User: The target is cytochrome c from Burkholderiales: MTRPDPSLRQTLAGLLLPLLAAGFCPAAQAAEDTQTQRGRELFTAKAAPPCATCHTLAAAGSSGEIGPVLDELKPDAARVRRVLQSGLGVMPSYAGKLDAADIEALAQFVSRSAGAVKP

The starting minibinder is: DLERFIRDFKEFSKKFEKHTKKETKRLLKLGSKRLSDKEKIIKLHISQNIFANRFAKRLYENGITELALPIYRAFW

Structure prediction before any mutation:
Amino acid sequence: MTRPDPSLRQTLAGLLLPLLAAGFCPAAQAAEDTQTQRGRELFTAKAAPPCATCHTLAAAGSSGEIGPVLDELKPDAARVRRVLQSGLGVMPSYAGKLDAADIEALAQFVSRSAGAVKP
Amino acid sequence: DLERFIRDFKEFSKKFEKHTKKETKRLLKLGSKRLSDKEKIIKLHISQNIFANRFAKRLYENGITELALPIYRAFW
Repeated sequence: MTRPDPSLRQTLAGLLLPLLAAGFCPAAQAAEDTQTQRGRELFTAKAAPPCATCHTLAAAGSSGEIGPVLDELKPDAARVRRVLQSGLGVMPSYAGKLDAADIEALAQFVSRSAGAVKP
Repeated sequence: DLERFIRDFKEFSKKFEKHTKKETKRLLKLGSKRLSDKEKIIKLHISQNIFANRFAKRLYENGITELALPIYRAFW
């Protein structure tokens, strides 16, 4: 009865399980702040209409063609805020639909995700 | 360089005008009961936006950013 018993295999399985969990946690669960989460949420789904319907932004997985490709335009936060407030052409104004915090969350999400780096 | 910019701008302008004329003809053939004049103008602008942004995307991907960015900005 002294053969390697199931206990040894269970011990090895237990060690492998913690290693797998550790490998998933750091990469997958890096916390976005609340503002960034809200900006992404508004961009993809919660704004009416969603920004993703008209715009391409790689970080959001969107491919809309009615508006400019945001990864290429690289708008800064001030420009995004201005256009959300006033609208432009076929892009509607969101001033009566989104509050100031939501507009800022979108402005920050878009400008950072597209790679705008203008002070 | 400047000569390349002018050539590419002329190409864009010519193709954009052709697209606009084609879409205007199509929309004018629609009856007033299907679309109002205001709705036709909105649809024309959407069609122009799509054309311009697709053209600018091709320019940008080919490294012609000095023309691509002004086109994007005209529609943002």

All structures and binding outcomes discussed here are computed predictions, not measurements.

Does Tyr72→Glu in the binder leave binding intact?

Advisor: No, it severely impairs predicted binding. The tyrosine lies against target Pro68, Val69, Glu72 and Leu73 and hydrogen-bonds to that glutamate. The candidate has no reliable placement, probably because it loses the ring and brings a negative charge near target Glu72.

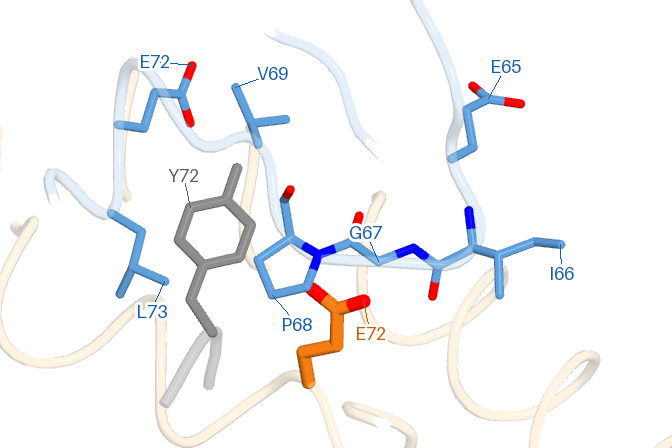
Tyr72→Glu overlaid on the parent's pose near target Pro68, Val69, Glu72 and Leu73, with the old side chain gray, the new one orange and target residues blue. Dashes in these pictures mark polar contacts in a single prediction; the text follows the consensus of the predictions, so the two can differ.

User: Does the candidate with Ala56→His and Tyr60→Lys bind less or more avidly than the parent?

Advisor: Far less avidly, by prediction. Binder Ala56 has no steady contact, while Tyr60 rests against target Glu72. No convincing complex emerges, and either mutation could be responsible.

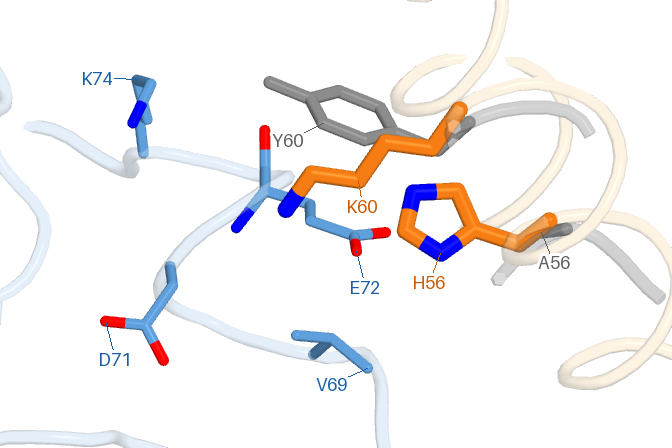
Ala56→His and Tyr60→Lys overlaid on the parent's pose near target Val69, Asp71, Glu72 and Lys74.

User: Do Tyr60→Leu and Phe75→Val help or hurt?

Advisor: They hurt predicted binding badly, leaving the binding position uncertain. Two binder rings go at once: Tyr60, which meets target Glu72, and Phe75, which grazes target Pro68 and Leu88. Their effects cannot be separated.

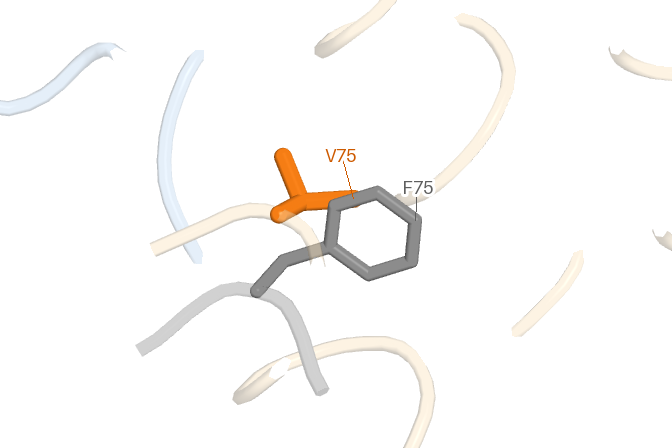
Phe75→Val, with no target residue near enough to draw.

User: Is Tyr60→Trp alone better, worse or the same as the parent?

Advisor: Far worse in the predictions, with no dependable fit. A ring alone seems insufficient beside target Glu72; tyrosine's size or hydroxyl may matter.

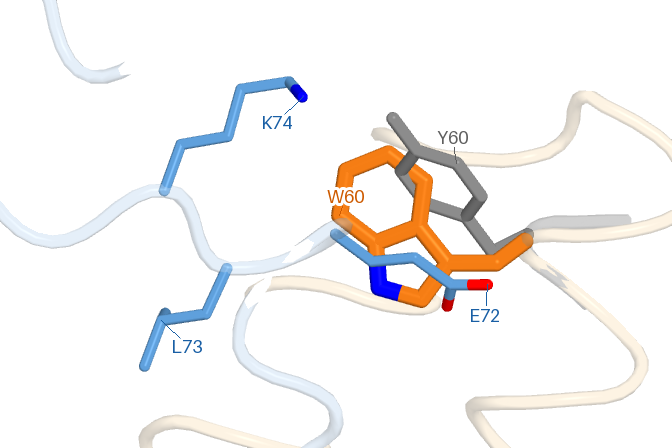
Tyr60→Trp overlaid on the parent's pose near target Glu72, Leu73 and Lys74.

User: Does the binder bind better with His45→Gln and Ile50→Val?

Advisor: Yes, predicted binding is far better, and this candidate becomes the parent. Binder position 45 still brushes target Val90, and position 50 still sits against target Ile66. The smaller valine may fit more comfortably, but these unchanged contacts neither explain the gain nor assign it to one mutation.

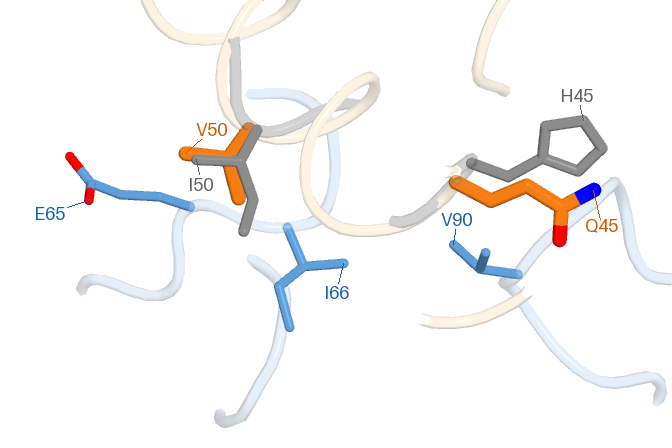
His45→Gln and Ile50→Val with target Glu65, Ile66 and Val90.

User: Suppose Arg54→Asn and Tyr60→Lys were present. Would this be a poorer binder?

Advisor: Yes, it is expected to be much poorer, with no settled placement. Asparagine cannot keep the arginine's salt bridge to target Glu65, and the tyrosine beside target Glu72 also goes. Both losses plausibly contribute.

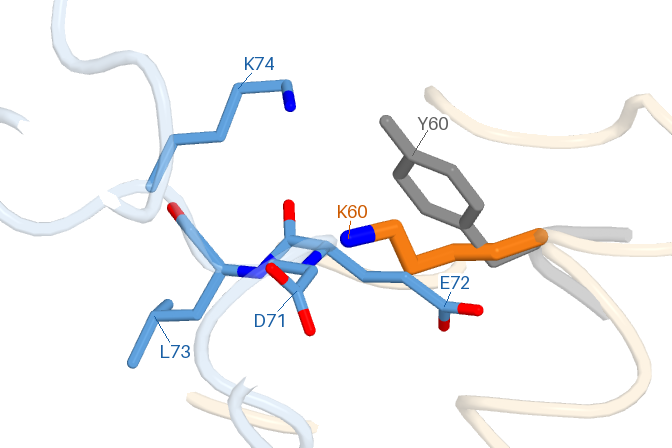
Tyr60→Lys overlaid on the parent's pose near target Asp71, Glu72, Leu73 and Lys74.

User: Do Gln45→Met and Val50→Thr leave binding intact?

Advisor: No, computed binding falls sharply. Methionine makes fuller contact, at target Gly89 and Val90, but threonine only skims target Glu65 and Ile66. A hydroxyl may suit that hydrophobic isoleucine less than valine's methyl does, though neither mutation is isolated.

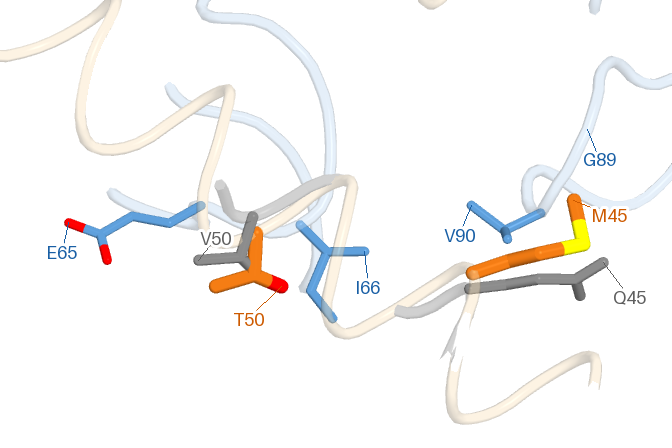
Gln45→Met and Val50→Thr with target Glu65, Ile66, Gly89 and Val90.

User: With Lys57→Gln and Glu61→Trp, is binding less or more avid?

Advisor: Much less avid, as modelled, and the complex is poorly defined. Binder Lys57 leans on target Val69, while Glu61 sits near the like-charged target Glu72. Any relief of repulsion is apparently outweighed by losing lysine, adding bulk, or both.

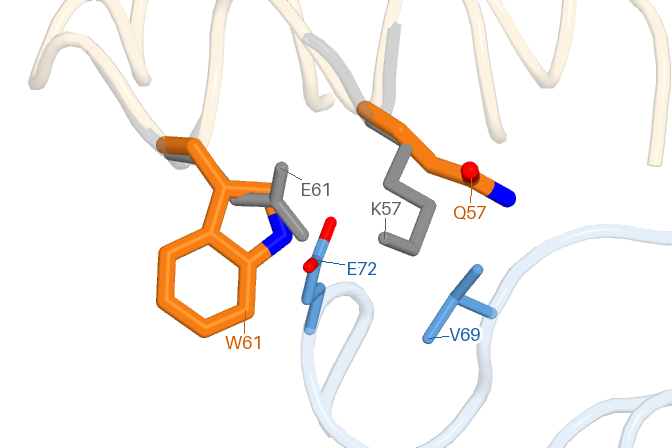
Lys57→Gln and Glu61→Trp overlaid on the parent's pose near target Val69 and Glu72.

User: Does Lys57→Thr help or hurt?

Advisor: It hurts greatly, with no reliable bound arrangement predicted. Threonine probably lacks the reach to cover target Val69, and it removes a positive charge from an acidic neighbourhood.

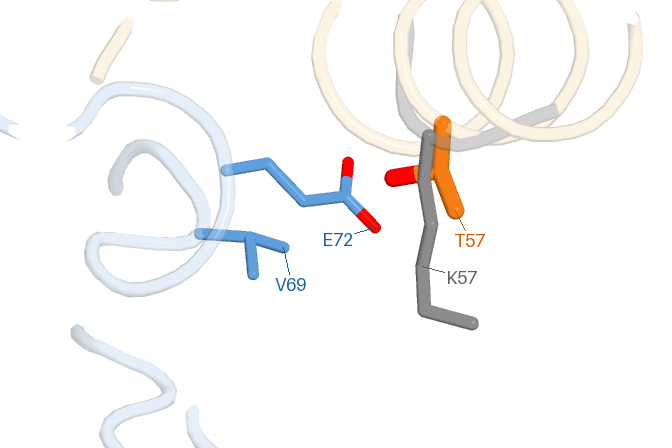
Lys57→Thr overlaid on the parent's pose near target Val69 and Glu72.

User: Is the candidate with Ile46→Met and Tyr60→Trp better, worse or the same?

Advisor: Far worse, by prediction. Methionine keeps the contacts with target Ile66 and Val90, and tryptophan keeps that with target Glu72. Binder Asn53 gains a hydrogen bond to the target's Gly67 backbone, while binder Trp76 loses one to target His55. Tyr60→Trp is a likely contributor, given its effect alone.

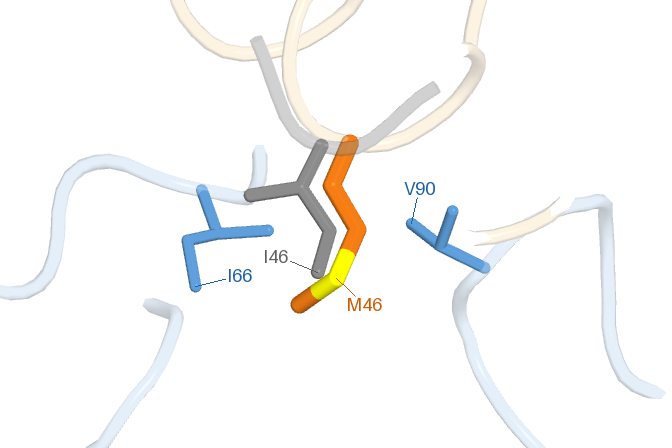
Ile46→Met with target Ile66 and Val90.

User: Does the binder bind better with Ile42→Phe and Arg54→Lys?

Advisor: Yes, modelled binding is better, and both mutations join the parent. Phenylalanine reaches target Val90, whereas the isoleucine has no steady contact, and lysine preserves the salt bridge to target Glu65. Added hydrophobic contact is a plausible reason, but either mutation could contribute.

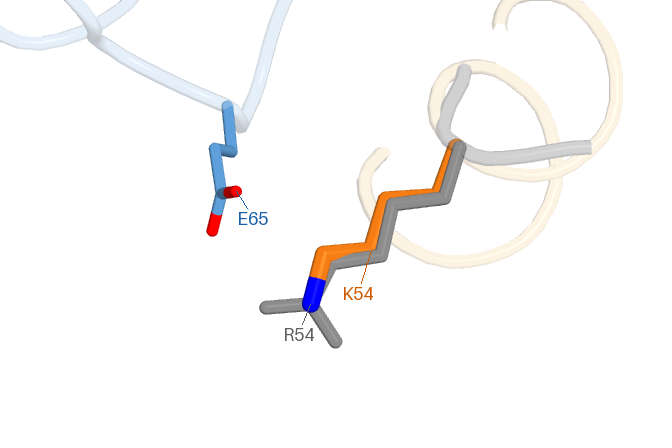
Arg54→Lys with target Glu65.

User: Suppose Lys54→Tyr were present. Would binding be poorer?

Advisor: Yes, far poorer in the predictions, with no clear docking position. Both arginine and lysine pair with target Glu65, so losing the positive charge is the likely cause.

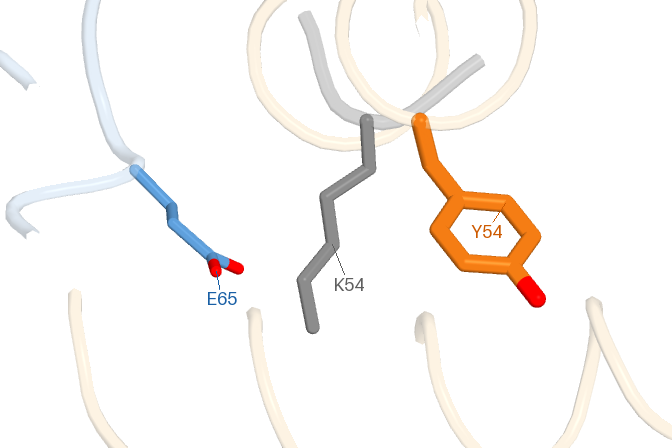
Lys54→Tyr with target Glu65.

User: Does Trp76→Asp leave binding intact?

Advisor: No, predicted binding suffers heavily, and the binder's placement becomes uncertain. The tryptophan nestles among target residues including Pro68, Leu70, Leu73, Pro75, Val83 and Met91, and hydrogen-bonds to target His55. A small, charged aspartate presumably cannot fill this largely hydrophobic pocket.

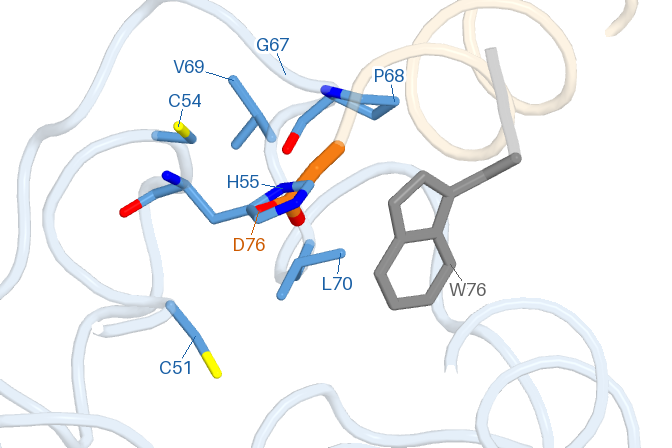
Trp76→Asp overlaid on the parent's pose near target His55, Pro68 and Leu70.

User: Does the Ile46→Tyr candidate bind less or more avidly?

Advisor: Far less avidly, as computed. Isoleucine spans target Ile66 and Val90, but tyrosine keeps only Ile66, and binder Asn49 loses its own contact with that residue. The larger ring may disrupt the local fit.

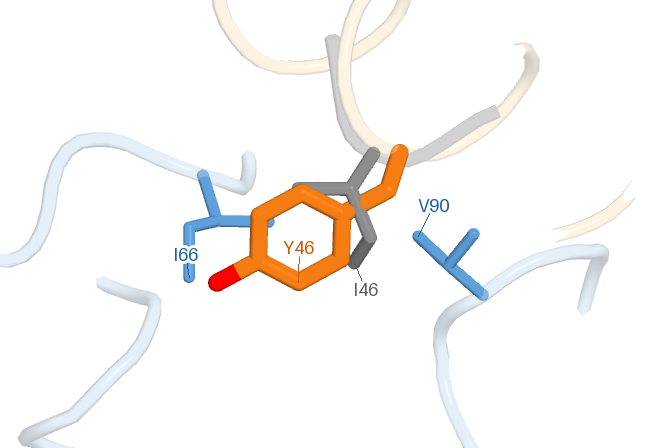
Ile46→Tyr with target Ile66 and Val90.

User: Does Glu61→Arg help or hurt?

Advisor: Neither: predicted binding is about the same, so the parent keeps Glu61. A like-charge pairing with target Glu72 becomes a salt bridge, and the contacts do not explain why that brings no gain.

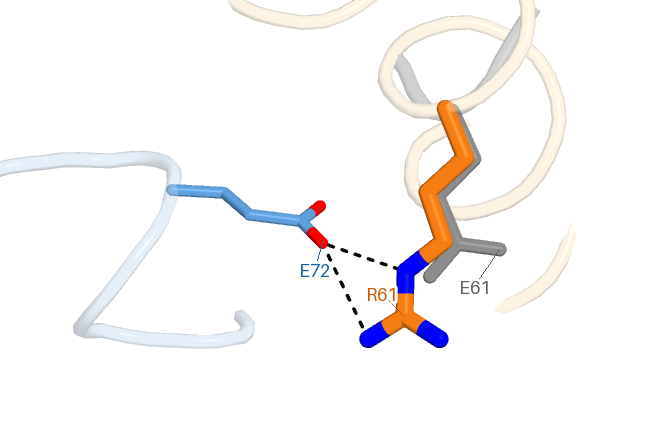
Glu61→Arg with target Glu72.

User: Is Gln45→Trp better, worse or the same as the parent?

Advisor: Far worse, with no trustworthy complex predicted. Glutamine only brushes target Val90, yet there may be too little room here for tryptophan.

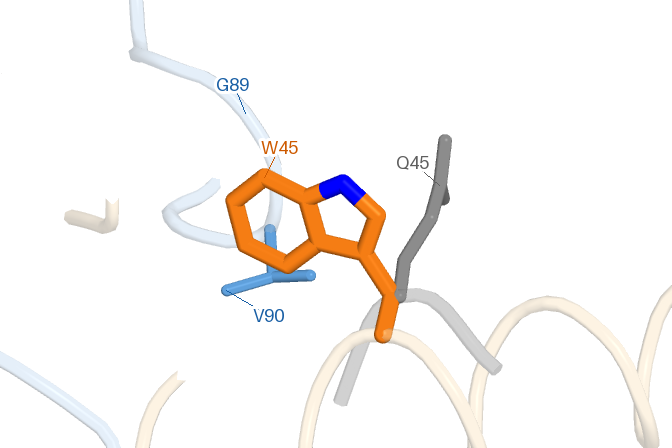
Gln45→Trp with target Gly89 and Val90.

User: Is binding better with Ile46→Val and Glu61→Asn?

Advisor: No, it is predicted to be far worse. Valine still meets target Ile66 and Val90, while asparagine removes the like charge and lightly touches target Glu72. The shorter valine may fit less snugly, but the contacts leave the cause open.

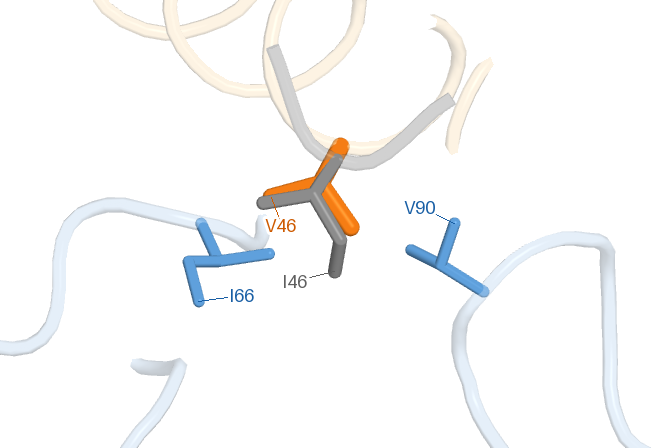
Ile46→Val with target Ile66 and Val90.

User: Suppose Arg73→Glu were present. Would this be a poorer binder?

Advisor: No, it is expected to be a better one, and the mutation is kept. The arginine sits near the like-charged target Arg79; glutamate forms a salt bridge with it and contacts target Leu73, which probably explains the gain. Elsewhere, binder Asn49 gains a hydrogen bond to the target's Ile66 backbone, and binder Leu69 and Trp76 reach target Leu73 and Leu88, respectively. In exchange, binder Phe75 loses target Pro68, and Trp76 loses target Val80 and its hydrogen bond to target His55.

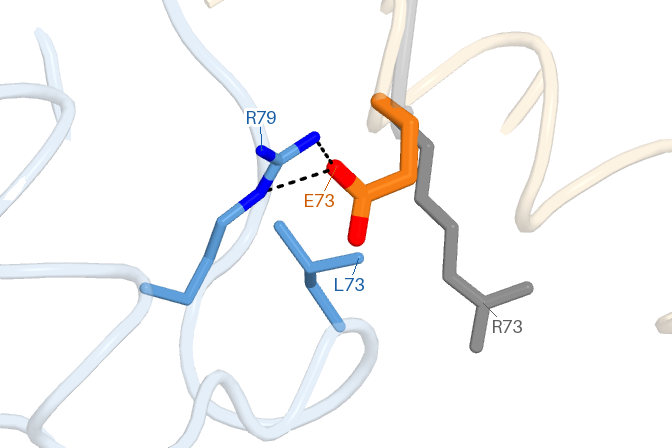
Arg73→Glu with target Leu73 and Arg79.

User: Which design is best overall?

Advisor: The one carrying Ile42→Phe, His45→Gln, Ile50→Val, Arg54→Lys and Arg73→Glu. It has a confidently modelled interface and is predicted to bind far better than the start: DLERFIRDFKEFSKKFEKHTKKETKRLLKLGSKRLSDKEKIFKLQISQNVFANKFAKRLYENGITELALPIYEAFW

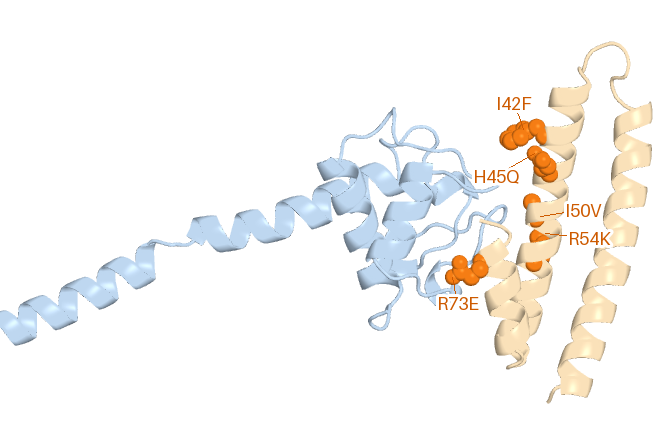
The whole final complex, with the target pale blue, the binder pale orange and side chains that differ from the start as orange spheres.

User: What does this target want from a binder?

Advisor: The predictions favor aromatic anchors on the binder: Trp76 in the hydrophobic pocket, Tyr72 across target Pro68, Val69, Glu72 and Leu73, and Tyr60 beside target Glu72. They also favor closely fitting hydrophobic side chains over target Ile66 and Val90, supplied by binder Phe42, Ile46 and Val50. Binder Asn49 and Asn53 hydrogen-bond to the target backbone there, though neither is varied.

For charge, they favor a positive residue at binder position 54 facing target Glu65, a negative one at 73 facing target Arg79, and the long lysine at 57 against target Val69. A salt bridge from position 61 brings no evident benefit.

They disfavor acids at binder positions 72 and 76, large rings at 45 and 46, an uncharged residue at 54, a short one at 57, and replacing Tyr60, even with tryptophan.